# Stepwise changes to a minibinder against a histidine phosphatase family protein

The target is a histidine phosphatase family protein from Alphaproteobacteria.

Target sequence: MKRLFIIRHAKSSWDLPDQDDFDRRLAPRGRRAAPLMGQYMRSLNYSPSVALCSPARRAVETWHYIQDALPCETIEEILPELYHPNPRAMLDLIREIDNGHPSAILISHNPGVLTLALGLVGRGVKNANPFGKYPTAALTVFDFDVDIWADIRPGAGELVGFTRPKELDSAA

Starting minibinder: MKYAEKEEENLFIVHKVLQKYWNKLSEDDKEDPRLEKLLANSLAEGVSEEEFEKKVKKFMKENYGV

Folding the sequences together gives this model.
Amino acid sequence: MKRLFIIRHAKSSWDLPDQDDFDRRLAPRGRRAAPLMGQYMRSLNYSPSVALCSPARRAVETWHYIQDALPCETIEEILPELYHPNPRAMLDLIREIDNGHPSAILISHNPGVLTLALGLVGRGVKNANPFGKYPTAALTVFDFDVDIWADIRPGAGELVGFTRPKELDSAA
Amino acid sequence: MKYAEKEEENLFIVHKVLQKYWNKLSEDDKEDPRLEKLLANSLAEGVSEEEFEKKVKKFMKENYGV
Repeated sequence: MKRLFIIRHAKSSWDLPDQDDFDRRLAPRGRRAAPLMGQYMRSLNYSPSVALCSPARRAVETWHYIQDALPCETIEEILPELYHPNPRAMLDLIREIDNGHPSAILISHNPGVLTLALGLVGRGVKNANPFGKYPTAALTVFDFDVDIWADIRPGAGELVGFTRPKELDSAA
Repeated sequence: MKYAEKEEENLFIVHKVLQKYWNKLSEDDKEDPRLEKLLANSLAEGVSEEEFEKKVKKFMKENYGV
């Protein structure tokens, strides 16, 4: 069995008008949401073995806040191919994960991660609206009944959970 | 194998068509559950690119004015 975590990077800002998209940092809301998501993952013993992360600043910052909350050692791979990828490119990268990793976390951008997540969901769930909204910092968790990452296929993911950062705000 | 190729092609088509509109949408519209439902249904049923482009064009104009 292989477990895949998908994170849409946390909220970012355009606080510098001439700033390149690549260099945009997390906004204050994103800097609050990313650690909350990490703490949530910790509380459920979600322990990614490897991280496949977009090189965009906002994605790296999101991952590092999550990593800081987790007690596990996670191998970090910053992959240029995850900067605004299409879902085929993301599947290719997932299928190349070393089979010694029982789990992986993918940190990337919409609309690619939304489309990938919708595509991976098992056929029994696809006709529902499984997420409702797919905001920044949303966490999607899939289990695949496969022995190797190369066998990951659309429609084969068991949706273990989907959690948005606002669901973790107990003061709401 | 042949099912796997078809489902991956559908995923590529859905993303390709959506990408044409993505940067025209507000942040709220990018998170609209009605958009997610359209995408999820299209992936479940399978799509021709031409038919999906037509469906998405209508949806975007009617709901977001784009």

All structures and effects described here are unverified predictions, computed rather than measured.

## Glu36 to His

Changing the binder's Glu36 to His, in helix 3, was predicted to stabilize the complex. Glutamate had lain against the target's Leu118, Asn129, Phe131 and Gly132, hydrogen bonding to the backbone of the last two. Histidine kept the Gly132 bond and packed against the target's Leu114 and Lys133 instead. A largely neutral ring may suit this mix of nonpolar surface and exposed backbone better than a carboxylate, which is costly to shield from water.

Elsewhere, the binder's Glu31 traded contact with the target's Pro135 for a hydrogen bond to the Tyr134 backbone. The binder's Phe12 reached the target's Pro87 and Leu91, while its Glu9 lost a salt bridge to Arg88. This mutant became the baseline.

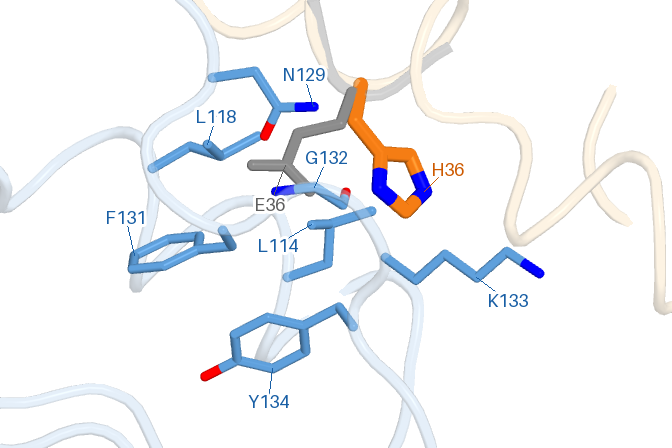
Glu36 to His beside the target's Leu114, Gly132 and Lys133, with the old side chain gray, the new one orange and target residues blue. Only one of the repeated predictions is pictured each time, with dashes for its possible hydrogen bonds; the text follows the consensus of the predictions, so the two can differ.

## Leu18 to Gln

With Leu18 changed to Gln in helix 1, the binder was expected to be much weaker. Leucine had only grazed the target's Pro111 and Thr115, whereas glutamine packed against the proline and hydrogen bonded to the threonine. However, the binder's Glu7, Leu11 and Phe12 lost packing with the target's Arg123, Leu116 and Pro87, respectively. The new bond may not have repaid the cost of taking an amide out of water, though the contacts hardly explain so large an effect. Leu18 stayed.

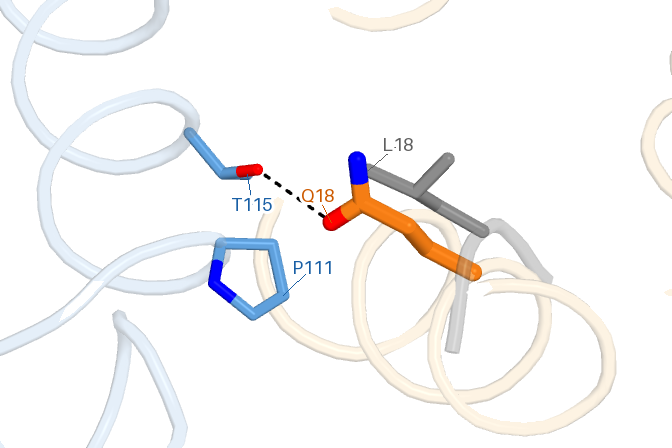
Leu18 to Gln, with the target's Pro111 and Thr115.

## Phe12 to Val

Phe12 to Val, also in helix 1, left predicted affinity about the same. The ring had covered the target's Pro87, Arg88 and Leu91, but valine reached only Arg88. The binder's Glu8 gained a salt bridge to that arginine, and its Leu11 exchanged the target's Leu116 for Gly119 and Pro154. These adjustments may have offset the loss, and the ring appeared dispensable. The change was not kept.

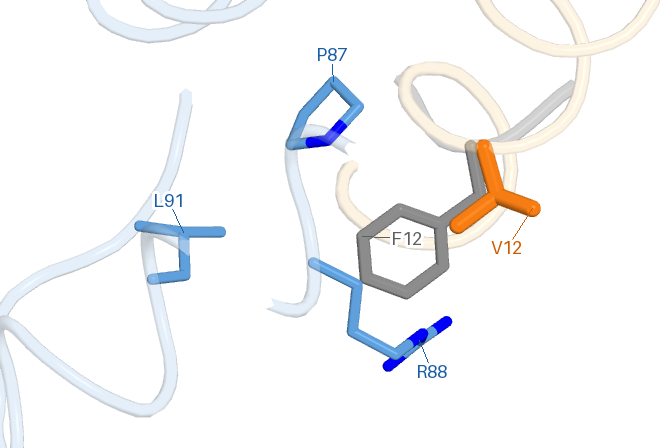
Phe12 to Val, near the target's Pro87, Arg88 and Leu91.

## Tyr3 to Thr, Phe12 to Tyr and Leu18 to Phe

A mutant combining Tyr3 to Thr, Phe12 to Tyr and Leu18 to Phe was predicted to bind more weakly. Thr3 lost the tyrosine's hydrogen bond and packing with the target's Arg123. Tyr12 kept contact with the target's Arg88 but left Pro87 and Leu91, while Phe18 rested on Pro111 more firmly than leucine had. The loss could not be assigned to any one of these helix 1 changes, and the baseline stood.

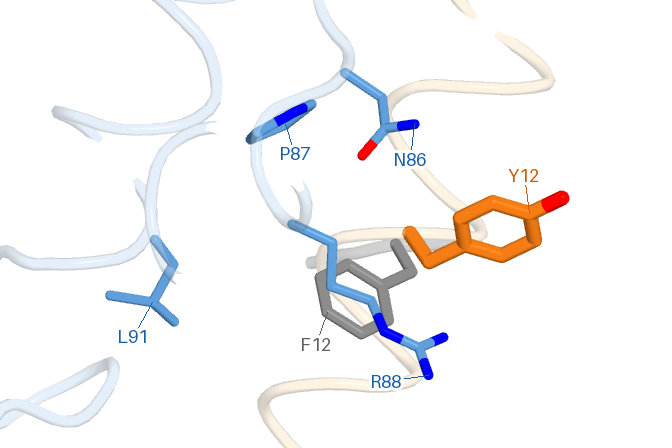
Phe12 to Tyr, with the target's Asn86, Pro87, Arg88 and Leu91.

## Glu8 to Met

No appreciable shift in affinity was expected from Glu8 to Met. This helix 1 glutamate had packed against the target's Leu91 and Pro154 and formed a salt bridge with Arg95. Methionine gave up the bridge, kept the packing and added the target's Arg88, which also regained its bridge to the binder's Glu9. Nonpolar contact and a different charge pair may have made up the difference. Glu8 was retained.

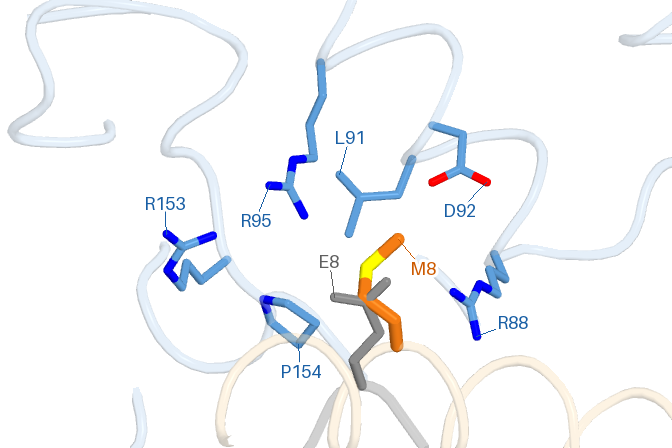
Glu8 to Met, among the target's Arg88, Leu91, Arg95 and Pro154.

## Glu27 to Gly, Lys37 to Arg and Leu43 to Glu

Together, Glu27 to Gly, Lys37 to Arg and Leu43 to Glu were predicted to destabilize the complex severely. Gly27 lost a faint contact with the target's Arg8, and position 37 moved from the target's Ala128 to Asn129. Glu43 still touched the target's Leu118 and added a hydrogen bond to the Gly119 backbone. Placing a charge against that leucine may have been costly, but glycine could equally have loosened helix 2. None of the changes was carried forward.

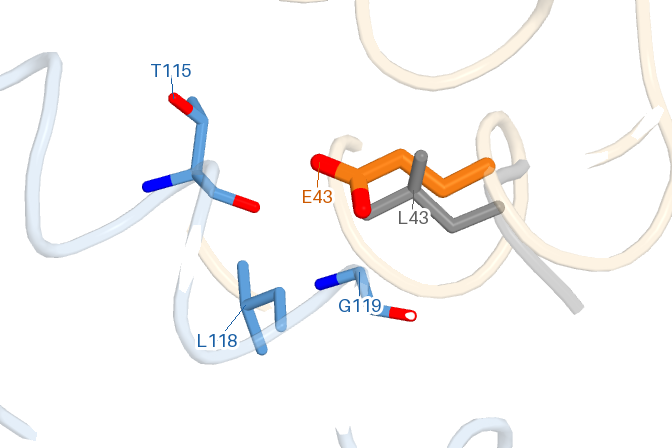
Leu43 to Glu, facing the target's Thr115, Leu118 and Gly119.

## Phe12 to Met, Gln19 to Met and Val56 to Ala

The combination of Phe12 to Met, Gln19 to Met and Val56 to Ala was expected to enhance affinity. Met12 lay against the target's Asn86 and Arg88, releasing Pro87 and Leu91. Met19 packed against the target's Pro111, which glutamine had only brushed, while the binder's His15 lost touch with that proline. Position 56, in helix 4, had no lasting target contact in either form.

A flexible, nonpolar methionine plausibly suits a proline ring better than an amide does, but no change was tested alone to establish credit. All three entered the new baseline.

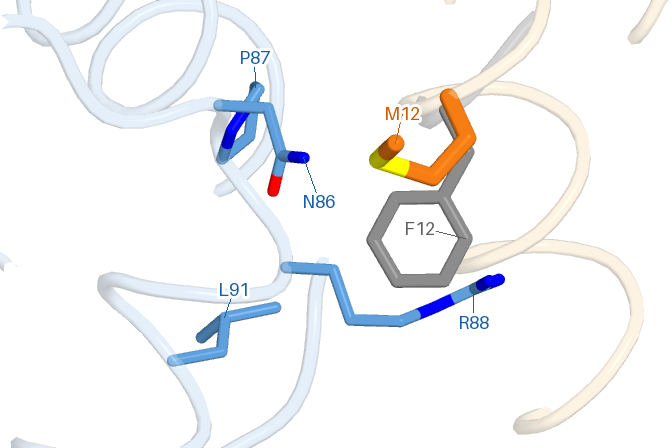
Phe12 to Met, alongside the target's Asn86, Pro87, Arg88 and Leu91.

## Tyr3 to Glu

The Tyr3 to Glu mutant was predicted to bind about as tightly as the baseline. By now this tyrosine, near the start of helix 1, only skimmed the target's Arg123. Glutamate formed no persistent contact despite its complementary charge, so little seemed to be lost or gained. Tyr3 stayed.

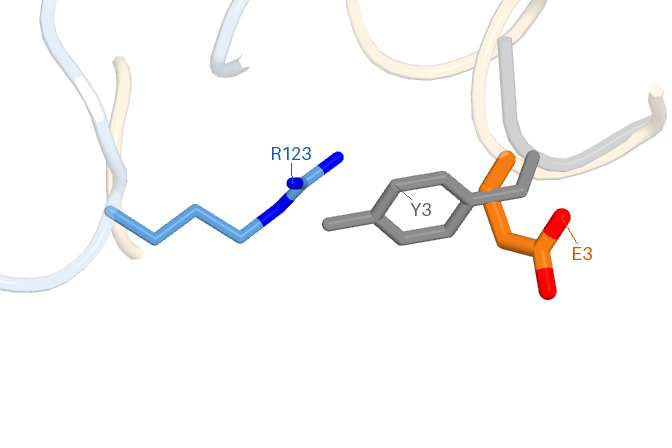
Tyr3 to Glu, with the target's Arg123.

## Asn41 to Gln

Changing Asn41 to Gln in helix 3 made no real difference to predicted stability. The longer amide swapped a glancing contact with the target's Ala128 for an equally light one with Asn127, as might be expected at the edge of an interface. It was not adopted.

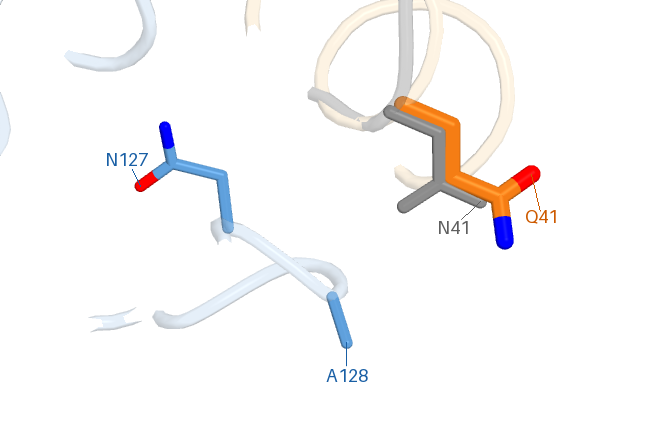
Asn41 to Gln, near the target's Asn127 and Ala128.

## Glu7 to Asp, His15 to Val and Glu31 to Val

A far weaker binder was expected from Glu7 to Asp, His15 to Val and Glu31 to Val, and the mutant could not be placed reliably on the target. In the baseline, Glu7 had formed a salt bridge with the target's Arg123, and His15 had packed against Asn86 and Pro87. Glu31, in helix 2, had paired with the target's Arg8 and bonded to the Tyr134 backbone. Shortening one acid, removing the other and losing the ring may have weakened several anchors at once. The baseline was kept.

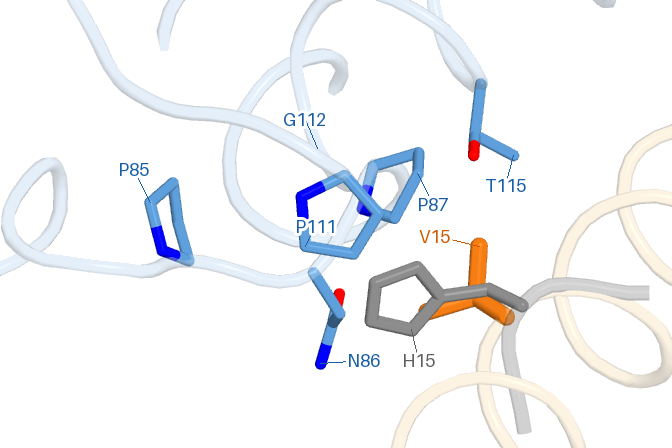
His15 to Val, with the target's Asn86, Pro87, Pro111 and Thr115.

## Leu11 to Ala, His36 to Asn and Lys37 to Asn

Leu11 to Ala, His36 to Asn and Lys37 to Asn were jointly expected to reduce affinity. Alanine scarcely reached the target's Pro87 and Thr115, where leucine had packed. Asn36 kept the target's Leu114 and the Gly132 backbone bond but lost Lys133, and Asn37 gained a hydrogen bond to Asn129. The binder's Glu31 also lost its Tyr134 bond, and its Leu39 left the target's Leu118. Thinner packing probably outweighed the new polar contact, and the mutant was set aside.

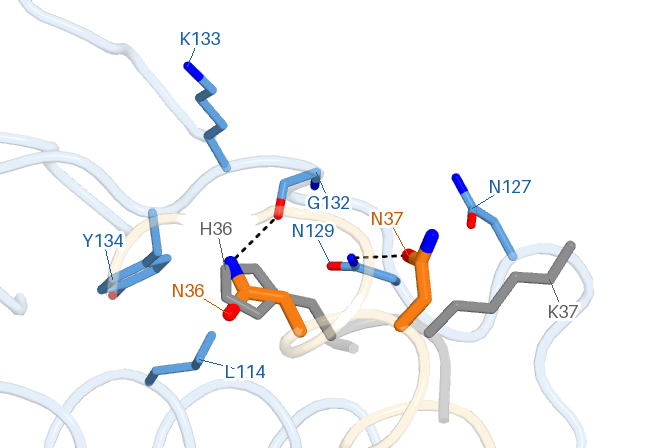
His36 to Asn and Lys37 to Asn, near the target's Leu114, Asn129, Gly132 and Lys133.

## Glu7 to Gln, Glu31 to Asp and Leu43 to Lys

With Glu7 to Gln, Glu31 to Asp and Leu43 to Lys, the design was predicted to bind much more weakly. Neutral Gln7 retained the target's Pro154 but lost the Arg123 salt bridge. The shorter Asp31 still paired with the target's Arg8 but no longer bonded to Tyr134, and the binder's His36 switched its backbone bond from Gly132 to Tyr134. Lys43 brought a charged side chain against the target's Leu118, while the binder's Leu39 lost that contact. Any of these changes could have contributed, and none was kept.

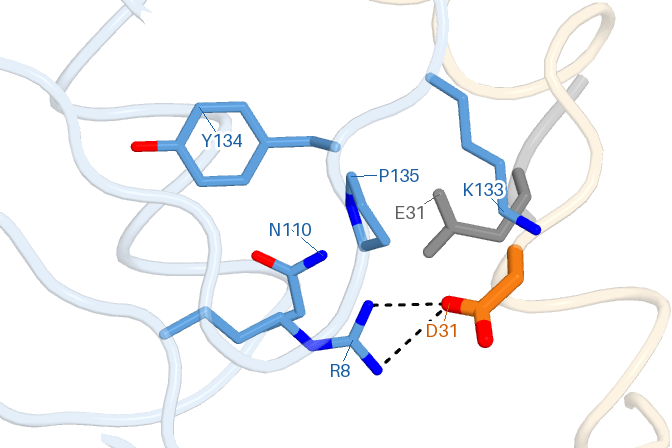
Glu31 to Asp, beside the target's Arg8 and Tyr134.

## Leu11 to Arg, Ala40 to Leu and Leu43 to Ala

Combining Leu11 to Arg, Ala40 to Leu and Leu43 to Ala was expected to reduce affinity sharply, and no dependable binding arrangement emerged. Leu11 had covered the target's Pro87 and Thr115, Ala40 had nestled against Leu118, Ala128 and Asn129, and Leu43 had also touched Leu118. A charge at position 11, crowding at 40 and a gap at 43 were all plausible causes. The baseline remained.

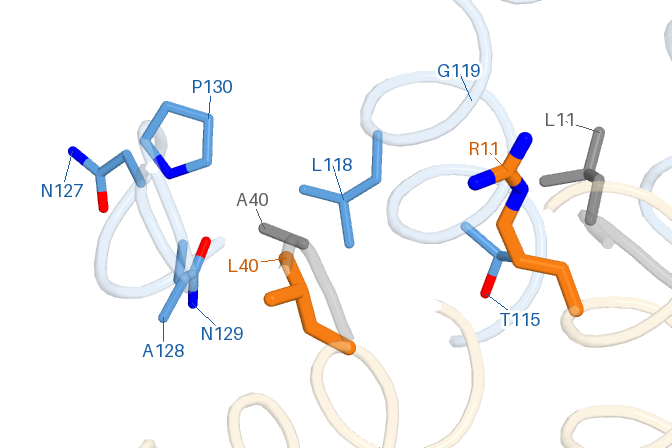
Leu11 to Arg and Ala40 to Leu, with the target's Thr115, Leu118, Ala128 and Asn129.

## Ser48 to Ile

Ser48 to Ile had essentially no effect on predicted binding. Neither side chain held a contact with the target from this binder loop. The binder's Glu8 gained a salt bridge to the target's Arg88 and its His15 regained Pro111, without evident benefit. Ser48 was retained.

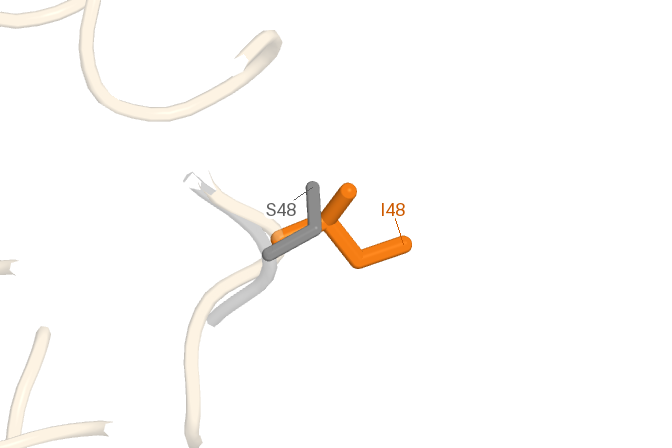
Ser48 to Ile, with no target residue close enough to be drawn.

## Ser42 to Ala

Predicted stability also held level with Ser42 to Ala. Alanine generally favors helices, but this helix 3 position did not engage the target before or after, and the binder's Ala40 lost contact with the target's Asn129. The change was not kept.

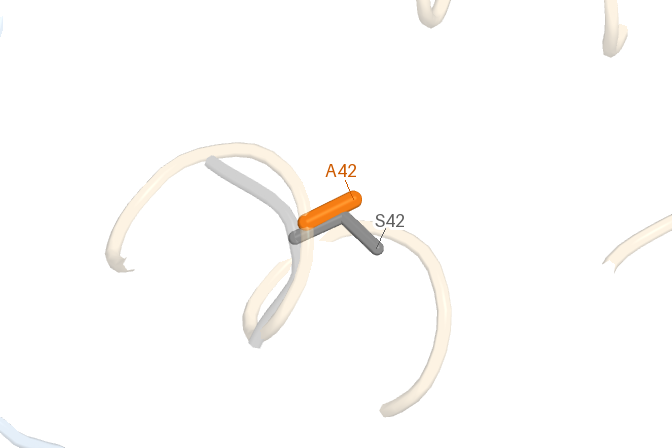
Ser42 to Ala, with no target residue within drawing range.

## Ala44 to Ile

The Ala44 to Ile mutant was expected to be neither a stronger nor a weaker binder. Alanine had just reached the target's Arg123 from helix 3, whereas isoleucine packed against Ala128. There seemed to be room for bulk here but little reward for it, and Ala44 stayed.

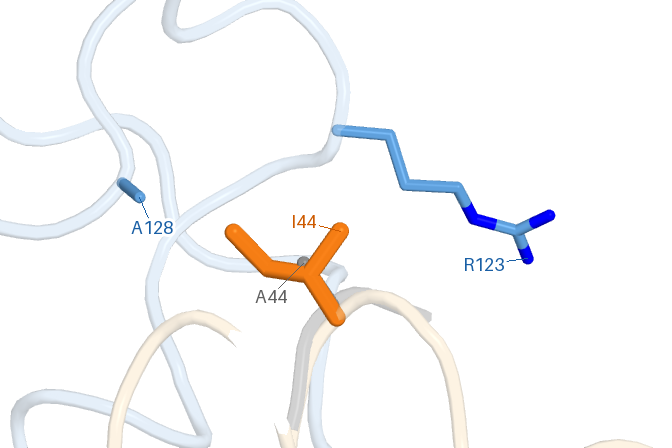
Ala44 to Ile, near the target's Arg123 and Ala128.

## Glu7 to Phe, Met12 to His and Ala44 to Leu

As a set, Glu7 to Phe, Met12 to His and Ala44 to Leu were predicted to destabilize the complex greatly. Phe7 lay against the target's Arg123 but lost the salt bridge and the Pro154 contact. His12 only brushed the target's Asn86 and Arg88, and Leu44 touched Arg123 as lightly as alanine had. The binder's Pro33 also left the target's Gly132 and Lys133. Since positions 12 and 44 had tolerated other changes, Glu7 was a likely but unproven source of the loss. The baseline stood.

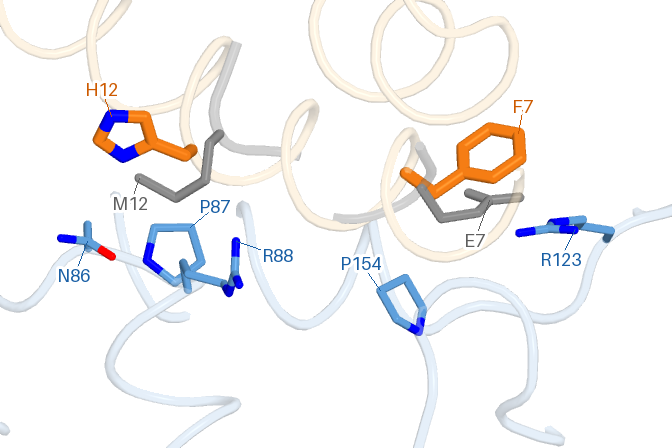
Glu7 to Phe and Met12 to His, with the target's Asn86, Arg88, Arg123 and Pro154.

## Glu8 to Trp, Trp22 to Val and Glu31 to Val

The mutant carrying Glu8 to Trp, Trp22 to Val and Glu31 to Val was predicted to bind far more weakly. The binder shifted on the target, and Trp8 lost the Arg95 salt bridge while spreading over Pro87, Arg88, Leu91, Leu116 and Pro154. Val22 barely reached the target's Asn110 and Pro111, where tryptophan had packed, and Val31 lost both Arg8 and Tyr134. Broader packing at one end of helix 1 apparently could not replace these anchors, and may itself have displaced the binder. These changes were discarded.

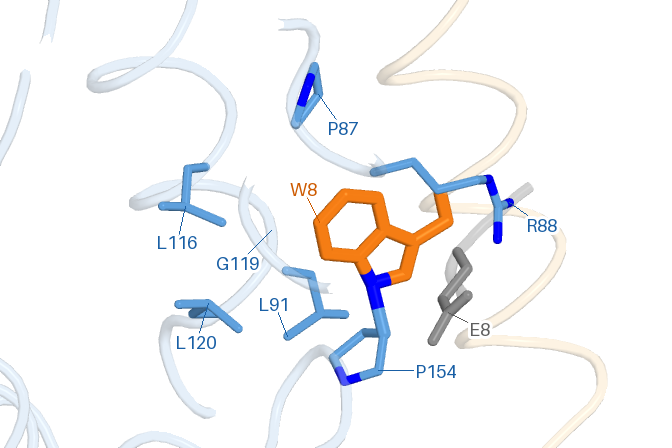
Glu8 to Trp, among the target's Pro87, Arg88, Leu91, Leu116 and Pro154.

## The final design

The best design carried Glu36 to His, Phe12 to Met, Gln19 to Met and Val56 to Ala. It was predicted to bind far more tightly than the starting minibinder, with a confidently modelled interface.

Final sequence: MKYAEKEEENLMIVHKVLMKYWNKLSEDDKEDPRLHKLLANSLAEGVSEEEFEKKAKKFMKENYGV

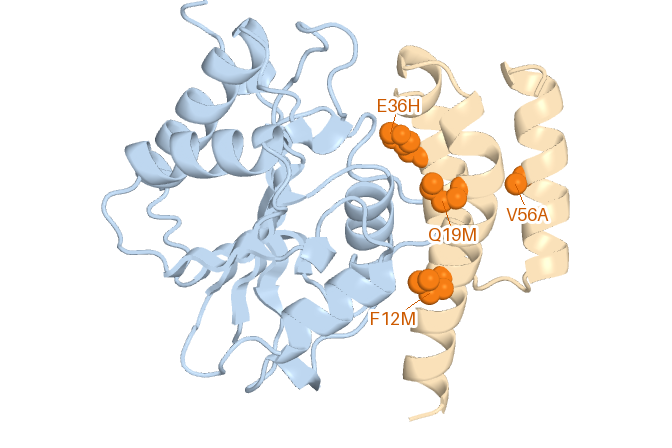
The whole final complex, with the target pale blue, the binder pale orange and side chains that differ from the start as orange spheres.

## What the predictions favor against this target

The predictions favored mostly nonpolar packing from helices 1 and 3, supported by well-placed acids. In helix 1, the binder's Leu11, Met12 and His15 covered the target's surface around Asn86, Pro87, Arg88 and Thr115, while its Leu18, Met19 and Trp22 gathered around Pro111. Position 12 accepted nonpolar residues of different sizes, but glutamine at 18 was strongly disfavored despite its hydrogen bond.

In helix 3, histidine was preferred to glutamate at 36, facing the target's Leu114, Gly132 and Lys133. The binder's Leu39, small Ala40 and Leu43 covered the target's Leu118. Glutamates at binder positions 7 and 31 paired with the target's Arg123 and Arg8, whereas the acid at 8 could give way to methionine.

Every mutant that altered position 7, 11, 31 or 43 was predicted to bind more weakly, although always alongside other changes. With that caveat, the predictions favor keeping both glutamates, keeping charge away from the leucine positions, and preserving Trp22 and the small residue at 40. The single changes tried at 3, 41, 42, 44 and 48 offered no predicted gain.